Side-chain changes in a minibinder against a bacterial DUF5666 protein

A methionine stood out in the binding site of the target, a bacterial DUF5666 domain-containing protein, where it lay against two helices of a 76-residue minibinder. The structures and binding outcomes described here were computed predictions, not measurements.

Target sequence: MKRILMTGFLFAGVSLAATWSGTLVDVMCKAKDLASHTAKCGVACAKSGFGVVLADGKFVKFDESGNAKALAALKSTAKEKDLKVKVTGELDGETVKVTSIELQ

Starting binder: SRRRLEEAMREVLRMVREINNVPLQDFMADTMEVINEVVEYIREDVFQEFFEESAKALTLGEYKAVLRELIRKALQ

Predicted starting complex, target first:
């Protein structure tokens, strides 16, 4: 007589965390010349929100938490231009639920 | 207050009329520093439109046109 042991399926809570690398930009400046983009413009325009412009030119927007983290990073950096970042988080539609932002 | 909004919009209009030949993003930063002081007095739909149109502006002239619309609508 065969006893079938129920193999429990472990729900691995797989977080679809990903990393994006590119230029930190506020939404108002996302289509503008990245070489001219400054931390001052980012801070002044922060109410529009933030995102990252990728190497292929695509823009990935942050959630509210990510916008707060981006602003804090801009206020604490000594860099004026060339605001390269590595962003870790989960993509939700066209918005990243940001876990961390690291200015390079 | 209405008076602070009017004063800020008057200053932005002065900047639109008098400041030329500056980098677009420097001008955006300077004008946004003024606008940020009065954002709470601007209707949310007017301010959202300003953001969307500003994101599309690629030249100083285009951005100045967007600012003139903000001034007009904020003071209605």
């Amino acid at each position: 007589m065969k006893r079938i042991l129920m193999t429990g399926f472990l729900f691995a809570g797989v977080s679809l965390a990903a990393t994006w690398s590119g230029t930190l930009v506020d939404v108002m400046c996302k289509a503008k010349d990245l070489a001219s983009h400054t931390a001052k413009c980012g801070v002044a325009c922060a109410k529009s929100g933030f995102g990252v412009v990728l190497a292929d030119g695509k823009f990935v927007k942050f959630d509210e938490s990510g916008n707060a983290k981006a602003l804090a990073a801009l206020k604490s950096t000594a860099k004026e231009k060339d605001l390269k970042v590595k962003v870790t988080g989960e993509l939700d539609g066209e918005t990243v639920k940001v876990t961390s932002i690291e200015l390079q | 207050s209405r008076r602070r909004l009017e004063e800020a919009m008057r200053e932005v209009l002065r900047m639109v009329r008098e400041i030329n030949n500056v980098p677009l993003q420097d001008f955006m930063a300077d004008t946004m520093e003024v606008i940020n002081e009065v954002v709470e007095y601007i209707r949310e739909d007017v301010f959202q439109e300003f953001f969307e149109e500003s994101a599309k502006a690629l030249t100083l002239g285009e951005y100045k046109a967007v600012l003139r619309e903000l001034i007009r609508k904020a003071l209605q």

Initially, binder helices 2 and 3 surrounded this methionine, target Met28. Helix 2 also covered target Cys29, His37, Lys40 and Cys41, while the backbone at the end of helix 3 hydrogen-bonded to target Lys32. Each design changed the binder and was compared with the running best from which it was made.

Changing Leu58 to Ser and Tyr63 to Ile gave a design expected to be a far weaker binder. Binder Leu58, in a loop, had rested on target Ala31, and binder Tyr63, in helix 4, had grazed target Met28. No reliable complex was predicted, and the effects of the two changes could not be separated.

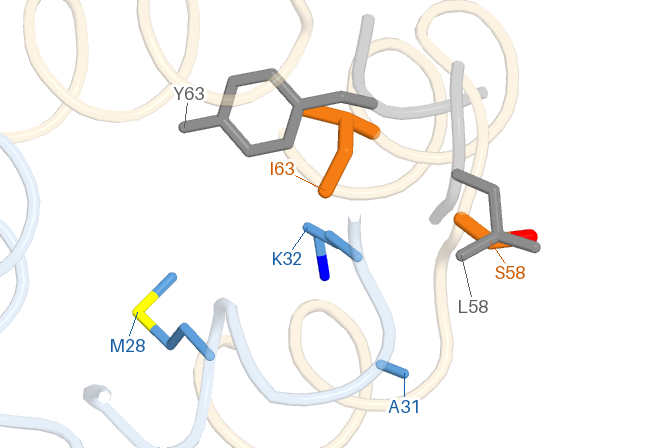
Leu58 to Ser and Tyr63 to Ile, with old side chains gray, new ones orange, and target Met28, Ala31 and Lys32 blue. Dashes in these pictures mark polar contacts in a single prediction; some don't hold up in repeat predictions, and the text doesn't count them.

With Ala29 to Trp and Ser54 to Asn, the modelled interface deteriorated sharply, leaving the binder's placement uncertain. Binder Ala29 had sat against target Lys40 and Cys41, and binder Ser54 against target Met28. Either spot may have lacked room for its larger replacement.

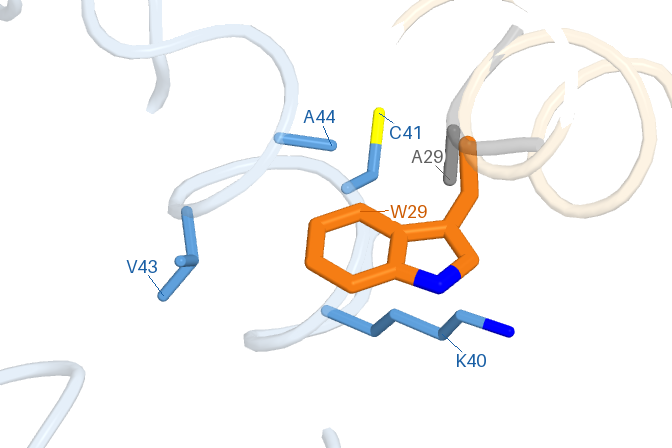
Ala29 to Trp, overlaid on the earlier pose, near target Lys40, Cys41 and Ala44.

Met32 to Arg with Lys56 to Arg was far inferior by the score and yielded no dependable complex. Binder Met32 had covered target Met28, Ala44 and Cys45, whereas binder Lys56 had only brushed target Lys32. Placing a charge on that nonpolar patch was a plausible cost.

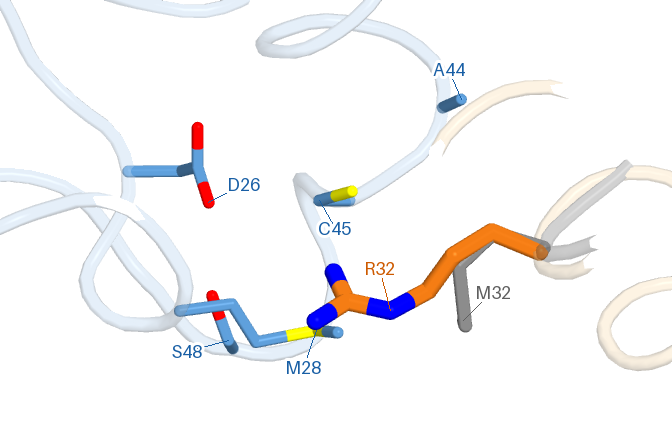
Met32 to Arg, overlaid on the earlier pose, near target Met28, Ala44 and Cys45.

A much weaker binder was expected from Asn36 to Glu and Ser54 to Asp. Binder Asn36 had hydrogen-bonded to the backbone of target Ala44. Glutamate cannot donate such a bond, and aspartate would bring charge beside target Met28, so either might explain why no clear binding mode emerged.

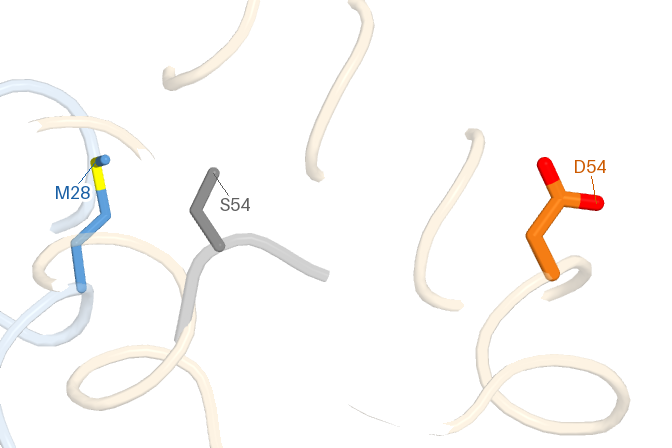
Ser54 to Asp, overlaid on the earlier pose, beside target Met28.

After Gln25 to His and Met28 to Ile, both in binder helix 2, the modelled interface improved, and this design became the running best. Histidine kept the hydrogen bond to the target Asp33 backbone, gave up the one to target His37 and added packing against target Ser36. The branched isoleucine traded target Cys29 for Cys41, while binder Met32 drew away from target Met28 and Cys45. The two less flexible side chains may have fitted this surface better.

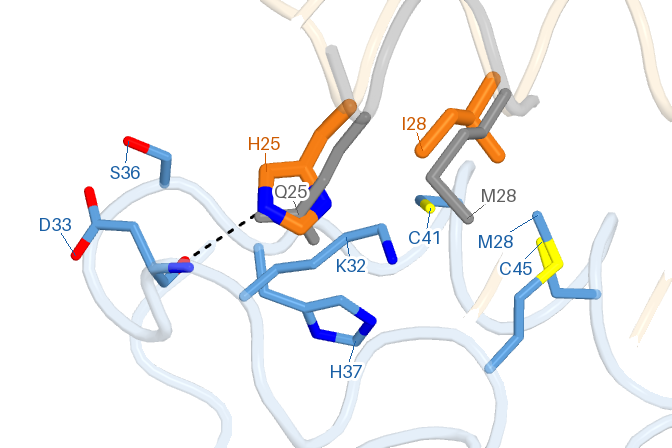
Gln25 to His and Met28 to Ile, near target Met28, Asp33, Ser36, His37 and Cys41.

Asp26 to Leu with Phe51 to Met was inferior by the score. Binder position 26 stayed at the fringe, shifting from target Thr38 to Lys40. In helix 3, the methionine retained the ring's contacts with target Lys47 and Ser48 but not Met28, and binder Ile28 lost target Cys41.

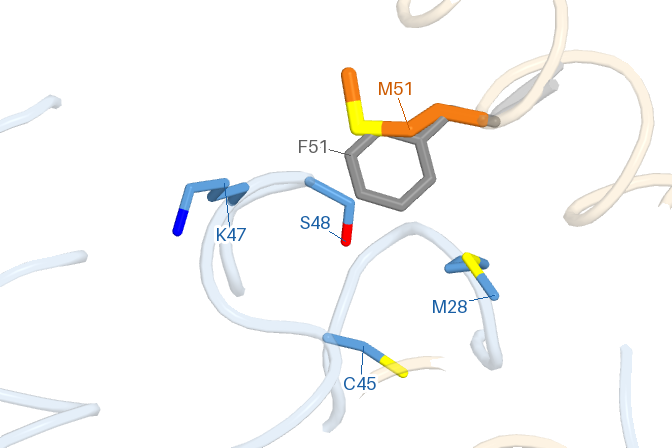
Phe51 to Met, near target Met28, Lys47 and Ser48.

Ile28 to Gln and Ala55 to Gln made the modelled interface deteriorate greatly. Binder residue 28 exchanged target Lys32 and Cys41 for Cys45, and binder residue 55 lost its backbone hydrogen bond to target Lys32. Polar amides may have suited these closely packed positions poorly.

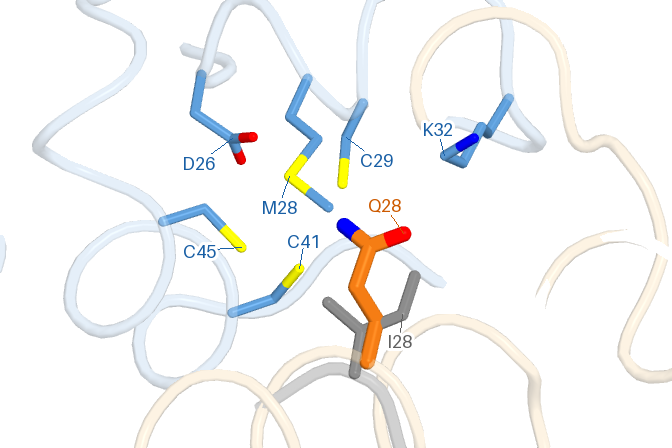
Ile28 to Gln, near target Met28, Lys32, Cys41 and Cys45.

The design carrying Leu24 to Glu and Ile28 to Tyr was expected to bind far more weakly and could not be placed reliably. Both original residues had leaned on target Lys32. Glutamate could in principle pair with lysine, but lost nonpolar packing or crowding by tyrosine may have mattered more.

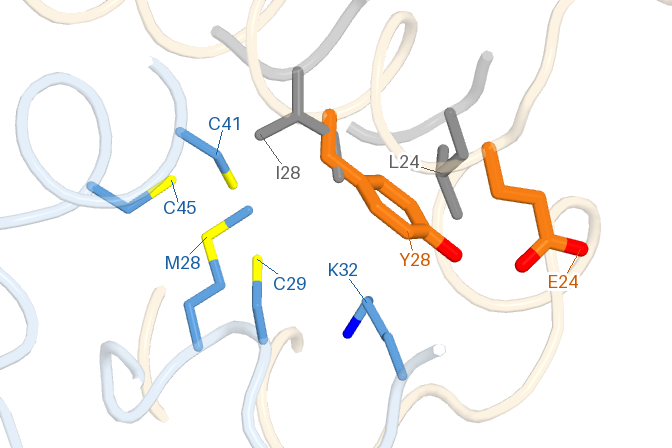
Leu24 to Glu and Ile28 to Tyr, near target Met28, Lys32 and Cys41.

His25 to Tyr with Leu58 to Phe proved far inferior by the score. Tyrosine preserved the histidine's contacts, and phenylalanine lay against target Ala31 and Lys32. However, binder Leu24 lost target Lys32 and binder Ala55 lost target Met28, suggesting that the larger rings displaced their neighbours.

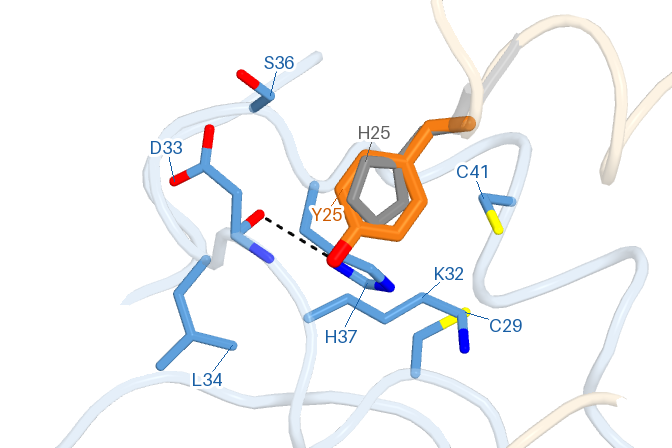
His25 to Tyr, near target Lys32, Asp33, Ser36 and His37.

With Met32 to Tyr and Ala55 to Gly, the modelled interface deteriorated severely, and no trustworthy arrangement remained. Binder Met32 had touched target Ala44, and binder Ala55 had engaged target Met28 and Lys32. The rigid ring may have fitted badly, or glycine may have loosened the end of helix 3.

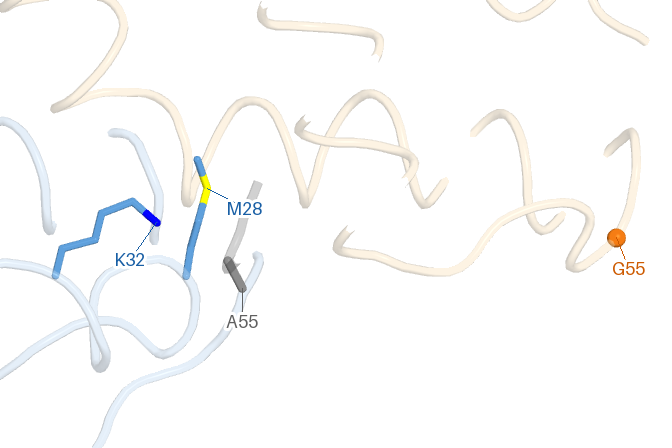
Ala55 to Gly, overlaid on the earlier pose, near target Met28 and Lys32.

Phe51 to Leu and Ser54 to Ala gave a design expected to be a stronger binder, and both were carried into the running best. Leucine kept only target Ser48 among the ring's partners, while alanine preserved the packing against target Met28 and the backbone bond to target Lys32. Binder Met32 regained target Met28, and binder Leu58 regained target Ala31. Alanine, being nonpolar and helix-favoring, plausibly suited its position, although neither change was tested alone.

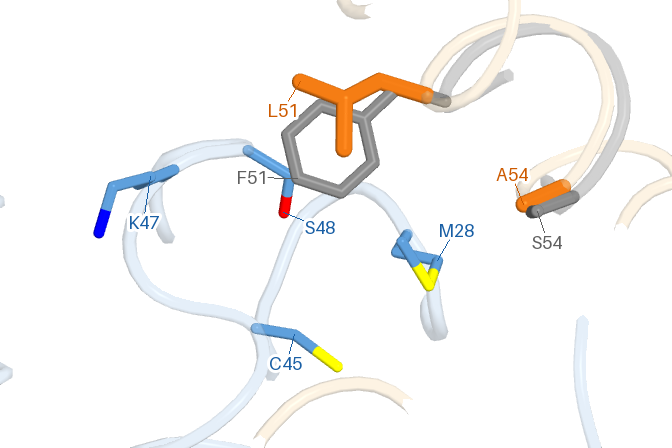
Phe51 to Leu and Ser54 to Ala, near target Met28, Lys47 and Ser48.

Ile19 to Gln, in a loop, with Asp45 to Lys, in helix 3, was far inferior by the score. Neither binder residue had touched the target consistently, so the contacts did not explain why the predicted complex became unreliable.

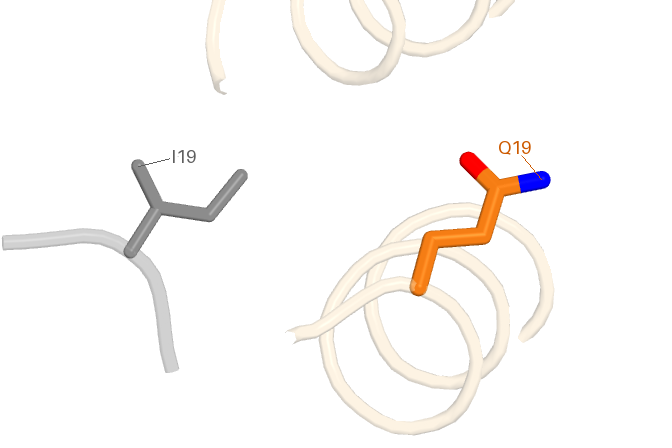
Ile19 to Gln, overlaid on the earlier pose, with no target residue close enough to draw.

Pairing Glu6 to Arg, in helix 1, with Asp45 to Lys was also expected to weaken binding greatly. Again, neither position had a lasting target contact to account for the uncertain placement. The shared charge reversal was a possible cause but was never isolated.

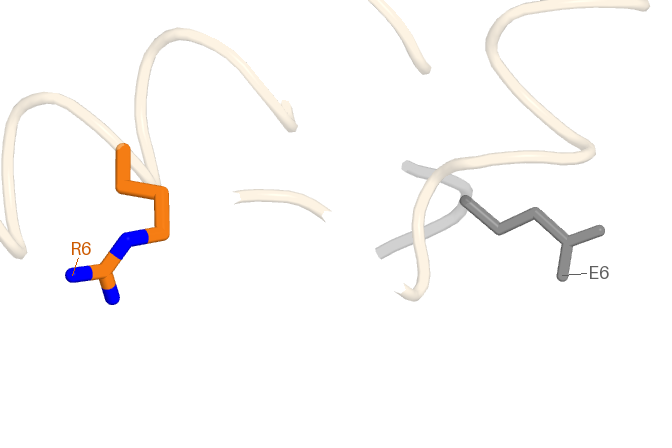
Glu6 to Arg, overlaid on the earlier pose, with no target residue nearby.

Following Phe47 to Ser and Ala55 to Leu, the modelled interface deteriorated drastically, with no convincing bound position. Serine removed the ring that had lain along target Lys47, and leucine may have been too bulky where alanine had met target Met28.

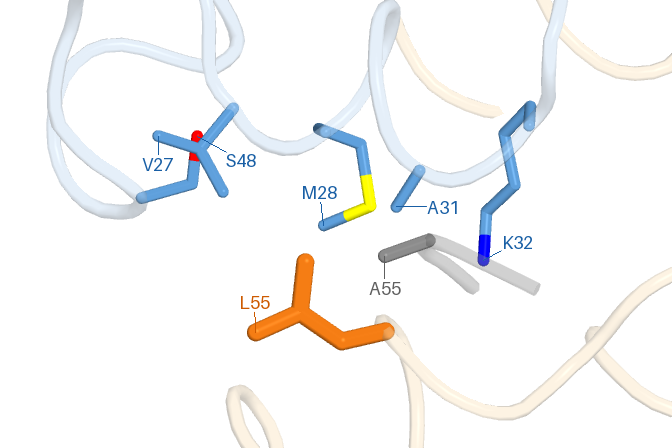
Ala55 to Leu, near target Val27, Met28, Ala31 and Lys32.

Ala29 to Met with Leu51 to Glu was greatly inferior by the score. Methionine additionally reached target Ala44, and glutamate hydrogen-bonded to the target Ser48 backbone. These gains were apparently outweighed, as binder His25 lost its bond to target Asp33, binder Ile28 left target Cys41, and binder Asp30 lost its salt bridge with target Lys40.

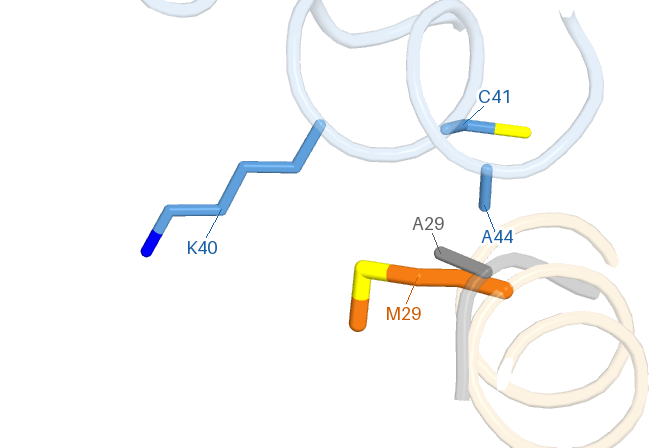
Ala29 to Met, near target Lys40, Cys41 and Ala44.

Glu52 to Arg and Ala54 to Gly left expected binding about unchanged and were not kept. Binder position 52 had no persistent target contact before or after. Glycine gave up packing against target Met28 but retained the backbone bond to target Lys32, suggesting that small size mattered more here than the methyl contact.

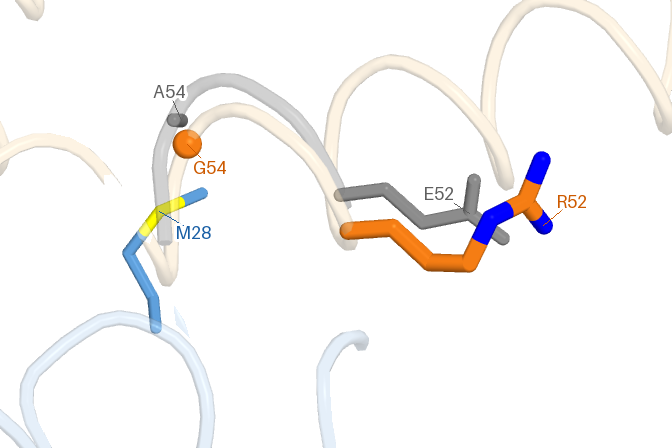
Glu52 to Arg and Ala54 to Gly, shown with target Met28.

His25 to Gln and Ile28 to Met, which restored the starting residues, produced a design expected to be a weaker binder. Glutamine added hydrogen bonds to target Ser36 and His37, while methionine touched target Met28 instead of Cys41. Despite the extra hydrogen bonds, the predictions again preferred histidine and isoleucine as a pair.

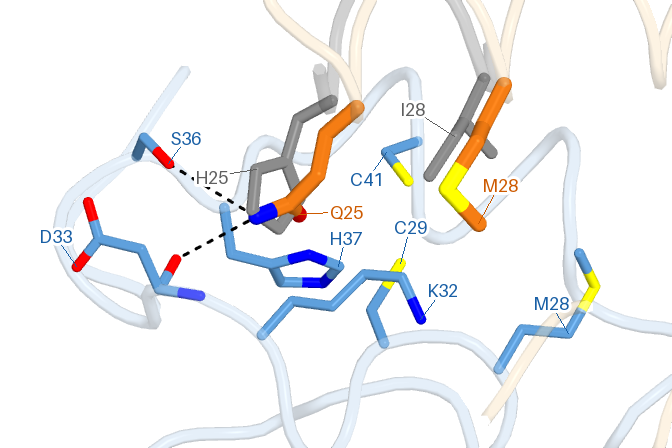
His25 to Gln and Ile28 to Met, near target Met28, Ser36, His37 and Cys41.

With Leu24 to Lys and Lys56 to His, the modelled interface deteriorated steeply, and the binder found no settled position. Binder Leu24 had packed against target Lys32, which binder Lys56 had only skimmed. The new lysine may have been repelled by that positive target residue.

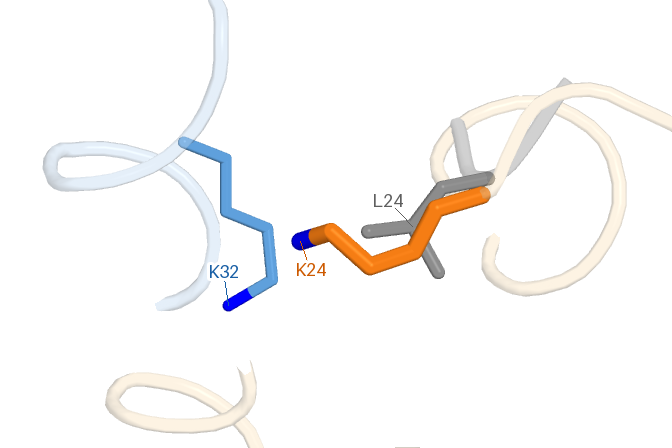
Leu24 to Lys, overlaid on the earlier pose, beside target Lys32.

The best design overall combined Gln25 to His, Met28 to Ile, Phe51 to Leu and Ser54 to Ala. It was far superior to the start by the score, and its interface was predicted with confidence.

Final binder: SRRRLEEAMREVLRMVREINNVPLHDFIADTMEVINEVVEYIREDVFQEFLEEAAKALTLGEYKAVLRELIRKALQ

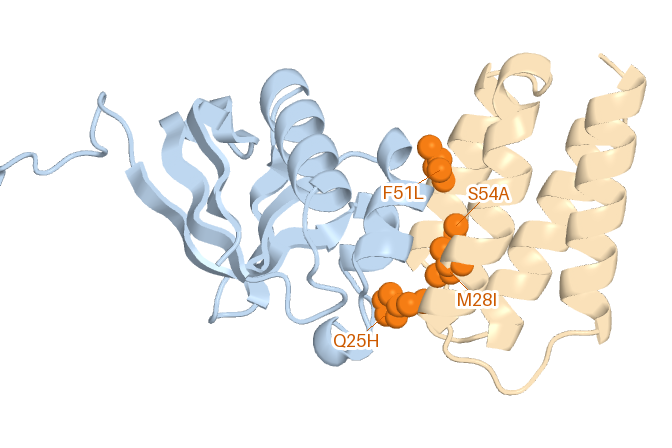
The final complex, with the target pale blue, the binder pale orange, and side chains that differ from the start as orange spheres.

The predictions favored nonpolar cover for target Met28, supplied by binder Met32, Phe50, Ala54 and Ala55. Target Lys32 was held by binder Leu24 and Ile28 and by backbone hydrogen bonds from binder residues 54, 55 and 57. Around target Cys41, the preferred binder residues were His25, bonded to the target Asp33 backbone, a branched Ile28 and a small Ala29. Binder Asp30 paired with target Lys40, binder Asn36 bonded to the target Ala44 backbone, and nonpolar binder Val39, Phe47 and Leu51 lined target Lys47 and Ser48.

Because every change had a partner, the preferences at single positions remained inferences. Within that limit, the predictions favored alanine or glycine at binder position 54 and alanine at 55. They disfavored charge at binder positions 24, 32, 51 and 54, larger aromatic rings at 25, 28, 29, 32 and 58, and the tested changes at 6, 19 and 45, even though those three had no regular contact with the target.